Shaping a minibinder against ribosomal protein uL23

The target is large ribosomal subunit protein uL23 from Candidatus Paceibacterota.

Target sequence: MQTFAITKPVVTEKTYRLASSQNAYTFEVSTNVTKNQIKQAIEEIFSVTVVAVRTLMYQSRSKRVGKKRLLSQKTKKKRAVVTLKSGDSIDLFNLSSKEKSA

Starting binder: QRFLARLYFIFNTYVTERMEDDDEDYIRRQSRRLSRLFERLYRERRRREPNLSRDIIDINDRVLEAMRNPSTSLRTLLRLRREFERVIRRAQQ

Predicted structure:
Amino acid sequence: MQTFAITKPVVTEKTYRLASSQNAYTFEVSTNVTKNQIKQAIEEIFSVTVVAVRTLMYQSRSKRVGKKRLLSQKTKKKRAVVTLKSGDSIDLFNLSSKEKSA
Amino acid sequence: QRFLARLYFIFNTYVTERMEDDDEDYIRRQSRRLSRLFERLYRERRRREPNLSRDIIDINDRVLEAMRNPSTSLRTLLRLRREFERVIRRAQQ
Repeated sequence: MQTFAITKPVVTEKTYRLASSQNAYTFEVSTNVTKNQIKQAIEEIFSVTVVAVRTLMYQSRSKRVGKKRLLSQKTKKKRAVVTLKSGDSIDLFNLSSKEKSA
Repeated sequence: QRFLARLYFIFNTYVTERMEDDDEDYIRRQSRRLSRLFERLYRERRRREPNLSRDIIDINDRVLEAMRNPSTSLRTLLRLRREFERVIRRAQQ
């Protein structure tokens, strides 16, 4: 179970349009996970079928937790764009349970 | 267990936002929104699975209370995240 691979959804106007036009959802993920691990995690968390995964590495600044002297530090982050099978969806704005009925 | 994975994802989204965002109004809105979503999913699963282990019940109750309070320290949230991860790993065995 790759439960911890997915850090958070990435919700912007661009990523929302990708979801509506291409059924493709964007997440920030752990830097050390593979595409297959991302696929497995998304399928587990959201009960969907993933047909494609694309990944991108990028650098961003993060704030320090606690009272550290360094206020900003470049960190490498990984983003995944996950395309779902037709008929499957994820509601990124509400993160609600859009499970297929049992 | 899939419900634990989704609950963890909701909680970790909140923890990550607390680490990365200083906007108090946004954080208060996210505390309210994500805690309500967590609570709805958690209560639904408790009704459907009355034999959930004590460890699962304990960690989810504590996480929900921590998410409801936007003043909960990040140190507390990080400790709860580690505890939640341990519970999930044990459930996978």

All structures and binding effects here are computed predictions, not measurements.

Q: Up, down or flat: predicted binding after the binder swaps Glu20Asp + Leu34Ile + Leu37Arg?

A: Far down, so the starting binder remains the template, the best design so far. Glu20 in helix 1 forms salt bridges with target Lys8 and Lys77, while the shorter Asp reaches only Lys8. In helix 2, Arg37 gives up leucine's packing against target Leu95, and position 34 has no steady contact either way. The binder also shifts, and no swap can be blamed alone.

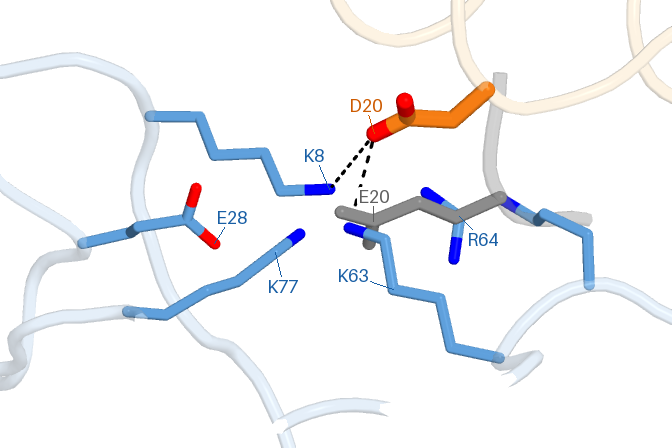
Glu20Asp, with the old side chain gray, the new one orange and target residues, including Lys8, Glu28 and Lys77, blue. Each close-up shows one of several predicted models, with close polar atoms joined by dashes; some don't hold up in repeat predictions, and the text doesn't count them.

Q: If Ala5Val + Arg6Ala + Leu74Arg were made, would binding suffer?

A: Yes, predicted binding would suffer greatly. In the template, Ala5 rests against target Glu44, Leu74 meets target Val65, and Arg6 lies against target Ile45 and hydrogen-bonds to its backbone. Alanine's side chain cannot make that bond, but the mutant cannot be placed reliably, so the cause is uncertain.

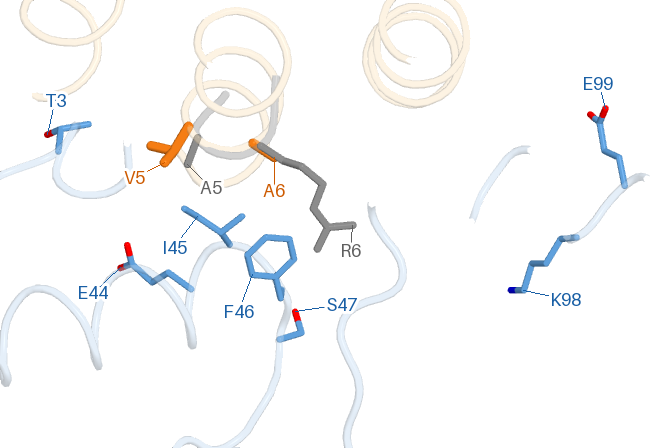
Arg6Ala + Ala5Val near target Glu44, Ile45 and Phe46.

Q: Is Arg2Asn + Arg6Glu + Gln92Tyr bad news for binding?

A: Yes, predicted binding suffers. Asn2 keeps a hydrogen bond to target Ser47, but Glu6 only grazes target Ile45 and loses the backbone bond. In helix 4, Tyr92 still meets target Met1 but drops the hydrogen bond to target Thr3. Either loss may contribute, as may a shift in the binder's position.

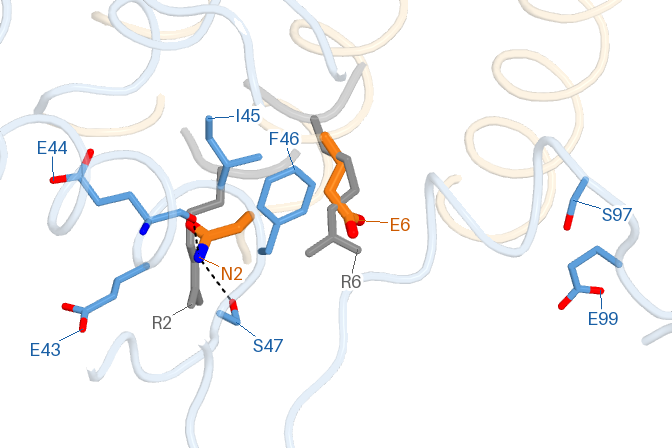
Arg6Glu + Arg2Asn near target Glu44, Ile45 and Ser47.

Q: Is Arg2Tyr + Phe9Tyr + Arg45Ala affinity-enhancing, affinity-reducing or affinity-neutral?

A: Strongly affinity-reducing, by prediction. Like Phe9, Tyr9 sits among target Ile6, Lys8, Pro9, Phe27, Ile45 and Phe46, but its hydroxyl may be costly to bury in this largely hydrophobic pocket. Tyr2 also loses the hydrogen bond to target Ser47. Binder position 45 has no steady contact before or after.

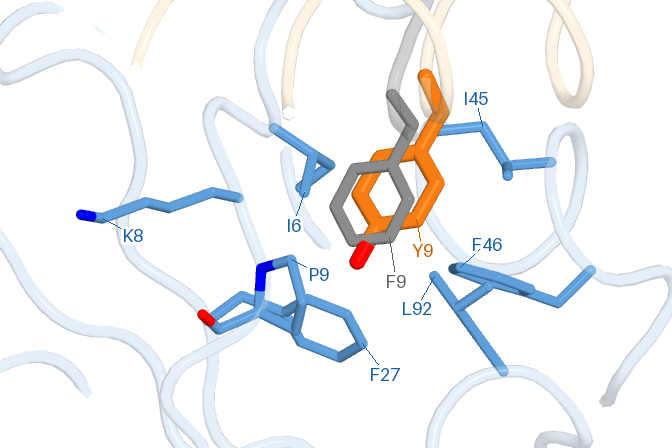
Phe9Tyr among target Ile6, Pro9, Phe27, Ile45 and Phe46.

Q: Will the target be bound less tightly after Gln92Arg?

A: No, it is predicted to be bound more tightly. Arg92 keeps the packing against target Met1 and the hydrogen bond to target Thr3, and adds a salt bridge to target Glu44. That pairing probably outweighs losses elsewhere, including the bridge from binder Asp22 to target Lys63. This mutant becomes the template.

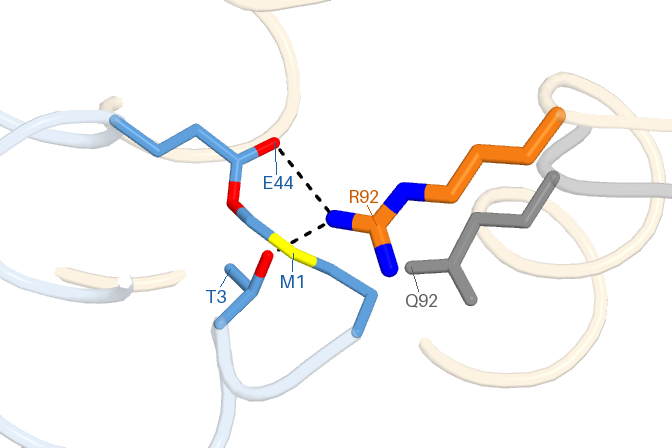
Gln92Arg beside target Met1, Thr3 and Glu44.

Q: Up, down or flat: binding after Thr16Lys + Glu20Arg + Arg33Lys?

A: Far down, in the prediction. The template's Thr16 touches target Lys8, its Glu20 pairs with target Lys8 and Lys77, and its Arg33 hydrogen-bonds to the backbone of target Phe93. Positive charges at 16 and 20 plausibly repel those lysines, though no reliable complex emerges to confirm it.

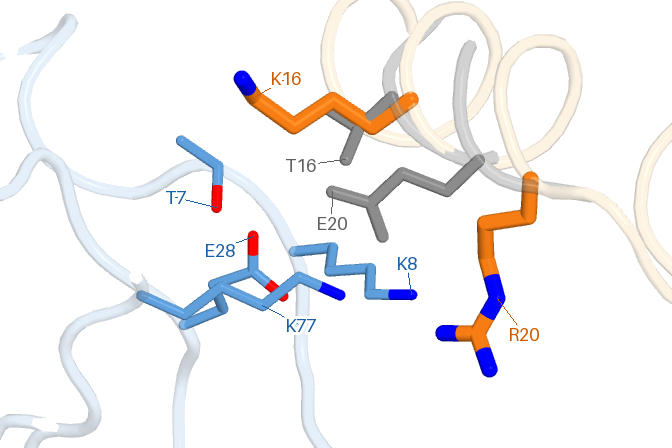
Glu20Arg + Thr16Lys, overlaid on the template's pose, near target Lys8 and Lys77.

Q: If Glu20Pro + Leu37Lys + Glu85Ile were made, would binding suffer?

A: Yes, modelled binding would suffer badly. Pro20 abandons the salt bridges to the target lysines and may distort helix 1. As the binder shifts, Lys37 loses leucine's contact with target Asn94, while Ile85 lies against target Phe4 as glutamate does.

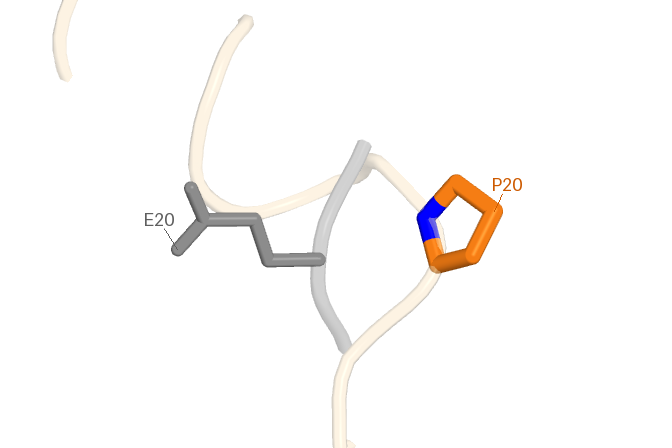
Glu20Pro, with the template overlaid on the new pose and no target residue near enough to draw.

Q: Is Phe84Leu bad news for binding?

A: No, it is neutral news: predicted binding stays about the same. Neither side chain at this helix 4 position steadily touches the target, which probably explains the tolerance. The swap is not carried forward.

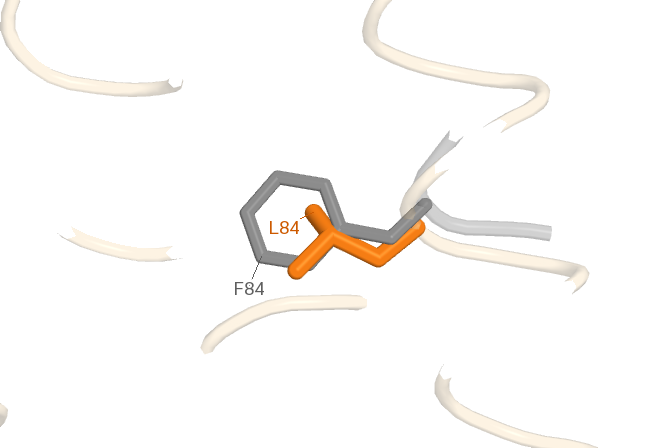
Phe84Leu, with no target residue near enough to draw.

Q: Is Phe9Leu + Arg40Phe + Arg92Asn affinity-enhancing, affinity-reducing or affinity-neutral?

A: Sharply affinity-reducing, as modelled. Leu9 reaches only target Ile6 and Phe46, suggesting that it underfills the pocket. The short Asn92 loses the hydrogen bond to target Thr3 and the bridge to target Glu44, and Phe40 gives up a faint contact with target Asn94.

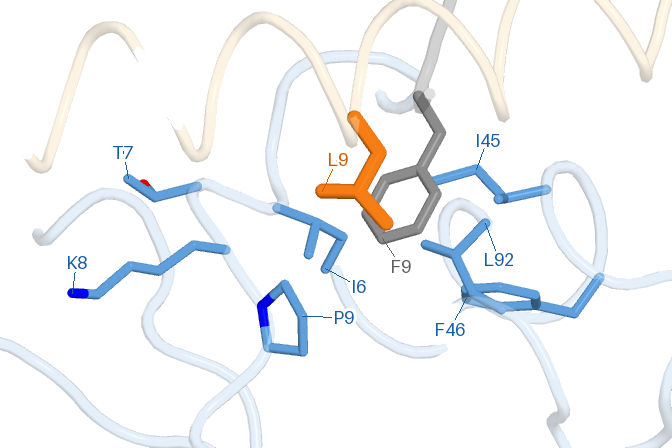
Phe9Leu near target Ile6, Pro9, Ile45 and Phe46.

Q: Will the target be bound less tightly after Glu20Phe + Leu34Val + Arg92Thr?

A: Yes, much less tightly, by prediction. The swaps remove the charges that pair with target Lys8, Lys77 and Glu44, and shorten a side chain that brushes target Leu95. Lost salt bridges are a likely cause, but the mutant's placement is too uncertain to tell.

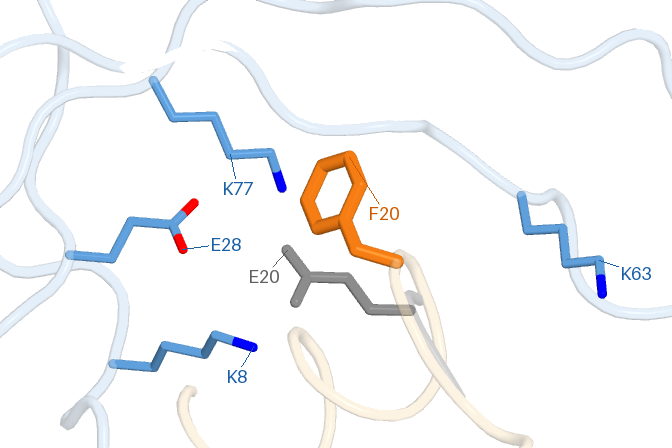
Glu20Phe near target Lys8, Glu28 and Lys77.

Q: Up, down or flat: binding after Arg6Lys + Arg33Ile + Leu37Glu?

A: Up, as computed. Lys6 loses the backbone bond to target Ile45 but lies against it and target Phe46. Ile33 trades the bond to target Phe93 for packing against target Leu95 and Ser97, and Glu37 also meets Leu95. The binder shifts, and its Gln30 now hydrogen-bonds to the backbone of target Leu95 and Ser97. A better hold on this loop may explain the gain, though no swap is isolated. All three enter the template.

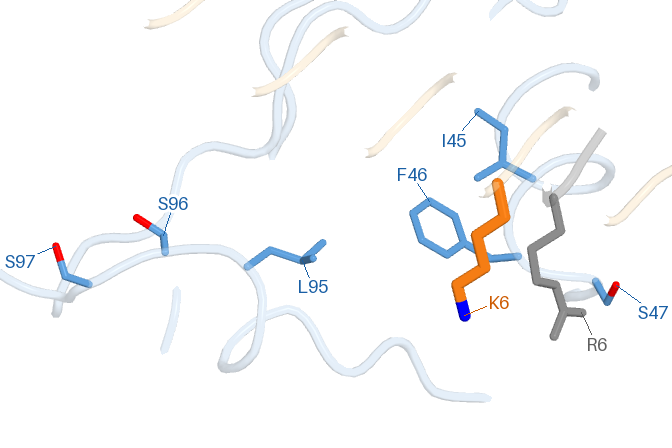
Arg6Lys near target Ile45, Phe46 and Leu95.

Q: If Asn12Glu were made, would binding suffer?

A: Yes, predicted binding would suffer greatly. Asn12 in helix 1 only brushes target Ile6 and Thr7, and Glu12 has no steady contact. The binder shifts, its Glu17 gains a bridge to target Lys8, and its Gln30 loses the bonds to the target loop. The local contacts do not explain so large a drop.

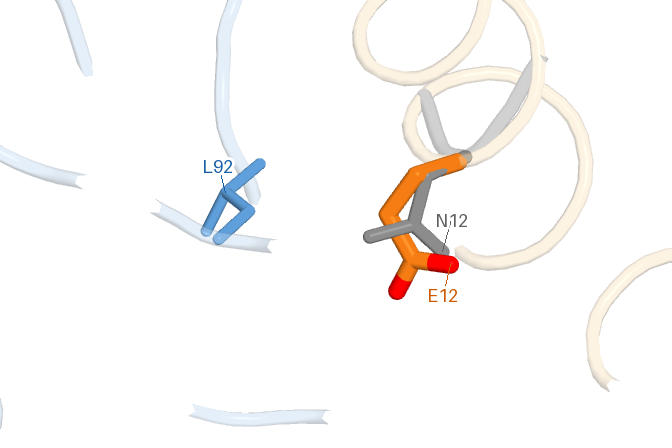
Asn12Glu, with the template overlaid on the new pose, near target Leu92.

Q: Is Tyr8Ile + Phe9Asp + Arg92Lys bad news for binding?

A: Yes, predicted binding falls steeply, and no dependable complex emerges. Ile8 removes the ring that rests against target Phe4, while Lys92 preserves the positive charge. The likeliest culprit is Asp9, which offers a small, charged side chain to a hydrophobic pocket.

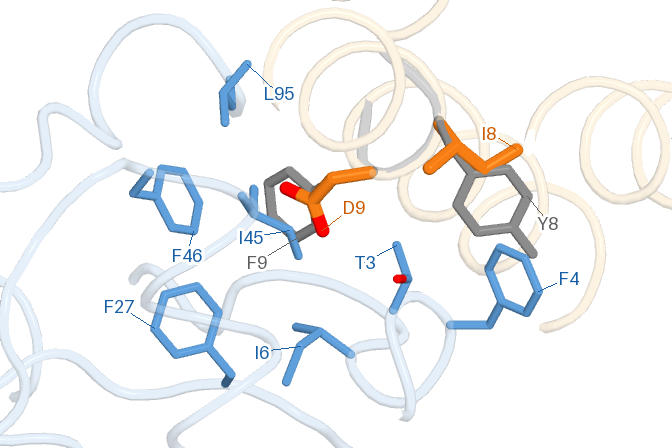
Phe9Asp + Tyr8Ile, overlaid on the template's pose, near target Phe4, Ile6, Phe27 and Phe46.

Q: Is Arg28Ala + Ser31Arg + Arg92Lys affinity-enhancing, affinity-reducing or affinity-neutral?

A: Affinity-enhancing, by prediction. Lys92 keeps arginine's contacts with target Met1, Thr3 and Glu44, and binder Arg89 gains packing against Met1. Positions 28 and 31 in helix 2 have no steady target contact either way, so the contacts explain little of the gain. This mutant becomes the template.

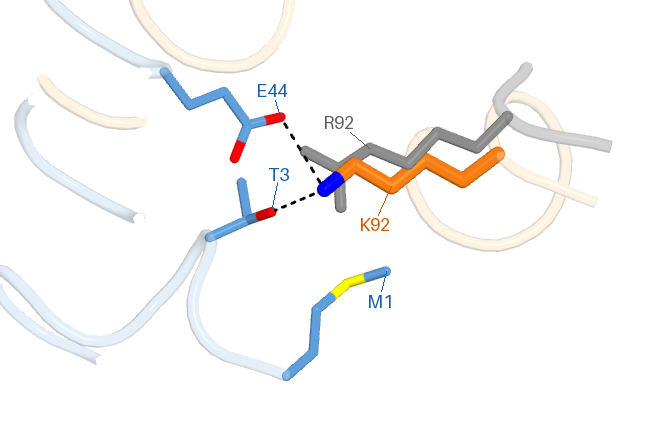
Arg92Lys beside target Met1, Thr3 and Glu44.

Q: Will the target be bound less tightly after Asn12Tyr + Gln30Tyr + Glu37Asp?

A: Yes, far weaker binding is expected. Tyr30 may be unable to reproduce glutamine's bonds to target Leu95 and Ser97, Asp37 may fall short of Leu95, and Tyr12 may crowd target Ile6 and Thr7. Without a trustworthy placement, these remain guesses.

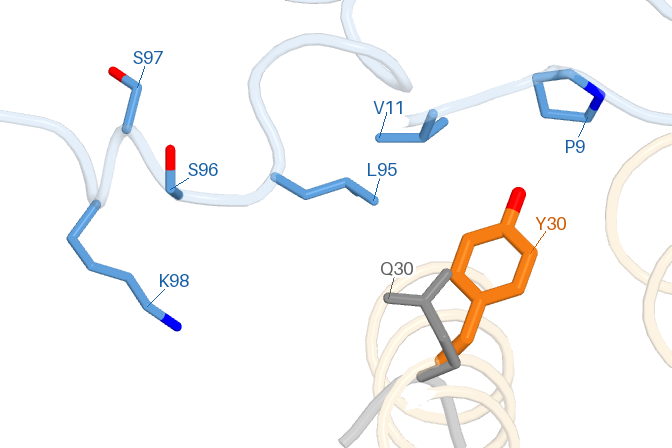
Gln30Tyr near target Leu95, Ser96 and Ser97.

Q: Up, down or flat: binding after Lys6Ile?

A: Down, as modelled. Ile6 keeps the contact with target Ile45 and adds target Phe46, but binder Thr16 loses its packing and backbone hydrogen bond with target Thr7. The branched side chain may subtly alter how helix 1 sits.

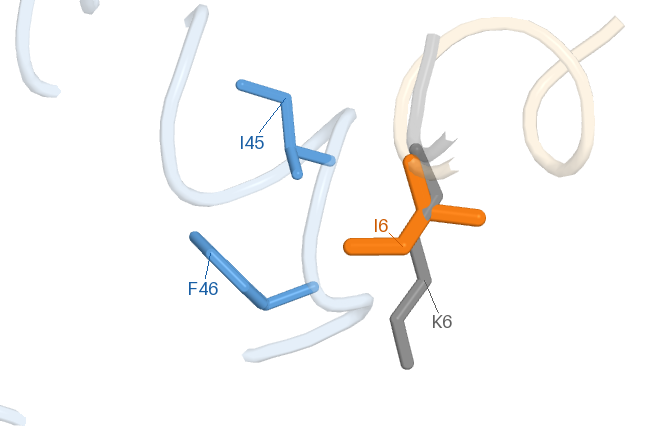
Lys6Ile beside target Ile45 and Phe46.

The best design carries Arg6Lys + Arg28Ala + Ser31Arg + Arg33Ile + Leu37Glu + Gln92Lys and is predicted to bind far better than the start.

Final binder: QRFLAKLYFIFNTYVTERMEDDDEDYIARQRRILSREFERLYRERRRREPNLSRDIIDINDRVLEAMRNPSTSLRTLLRLRREFERVIRRAKQ

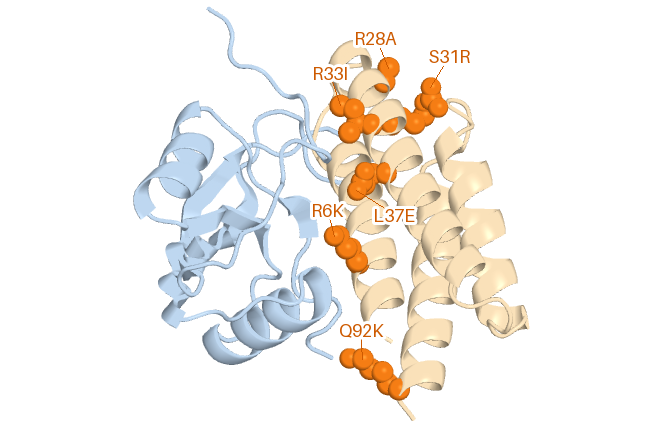
The final complex, with the target pale blue, the binder pale orange and side chains changed from the start as orange spheres.

The predictions favor a binder whose helix 1 places Phe9 in the target's hydrophobic pocket, Thr16 against target Thr7 and Glu20 within reach of target Lys8 and Lys77. Binder Tyr8 and helix 4 cover target Phe4, while a long, positive side chain at 92 pairs with target Glu44. In helix 2, Gln30 bonds to the backbone of the target's Leu95 loop, and Ile33, Leu34 and Glu37 gather around that leucine.

The predictions also favor Lys over Ile at binder position 6 and Asn over Glu at 12, each tested alone. They disfavor smaller or more polar residues at 9 and shorter or non-acidic ones at 20, although that evidence comes only from combined swaps.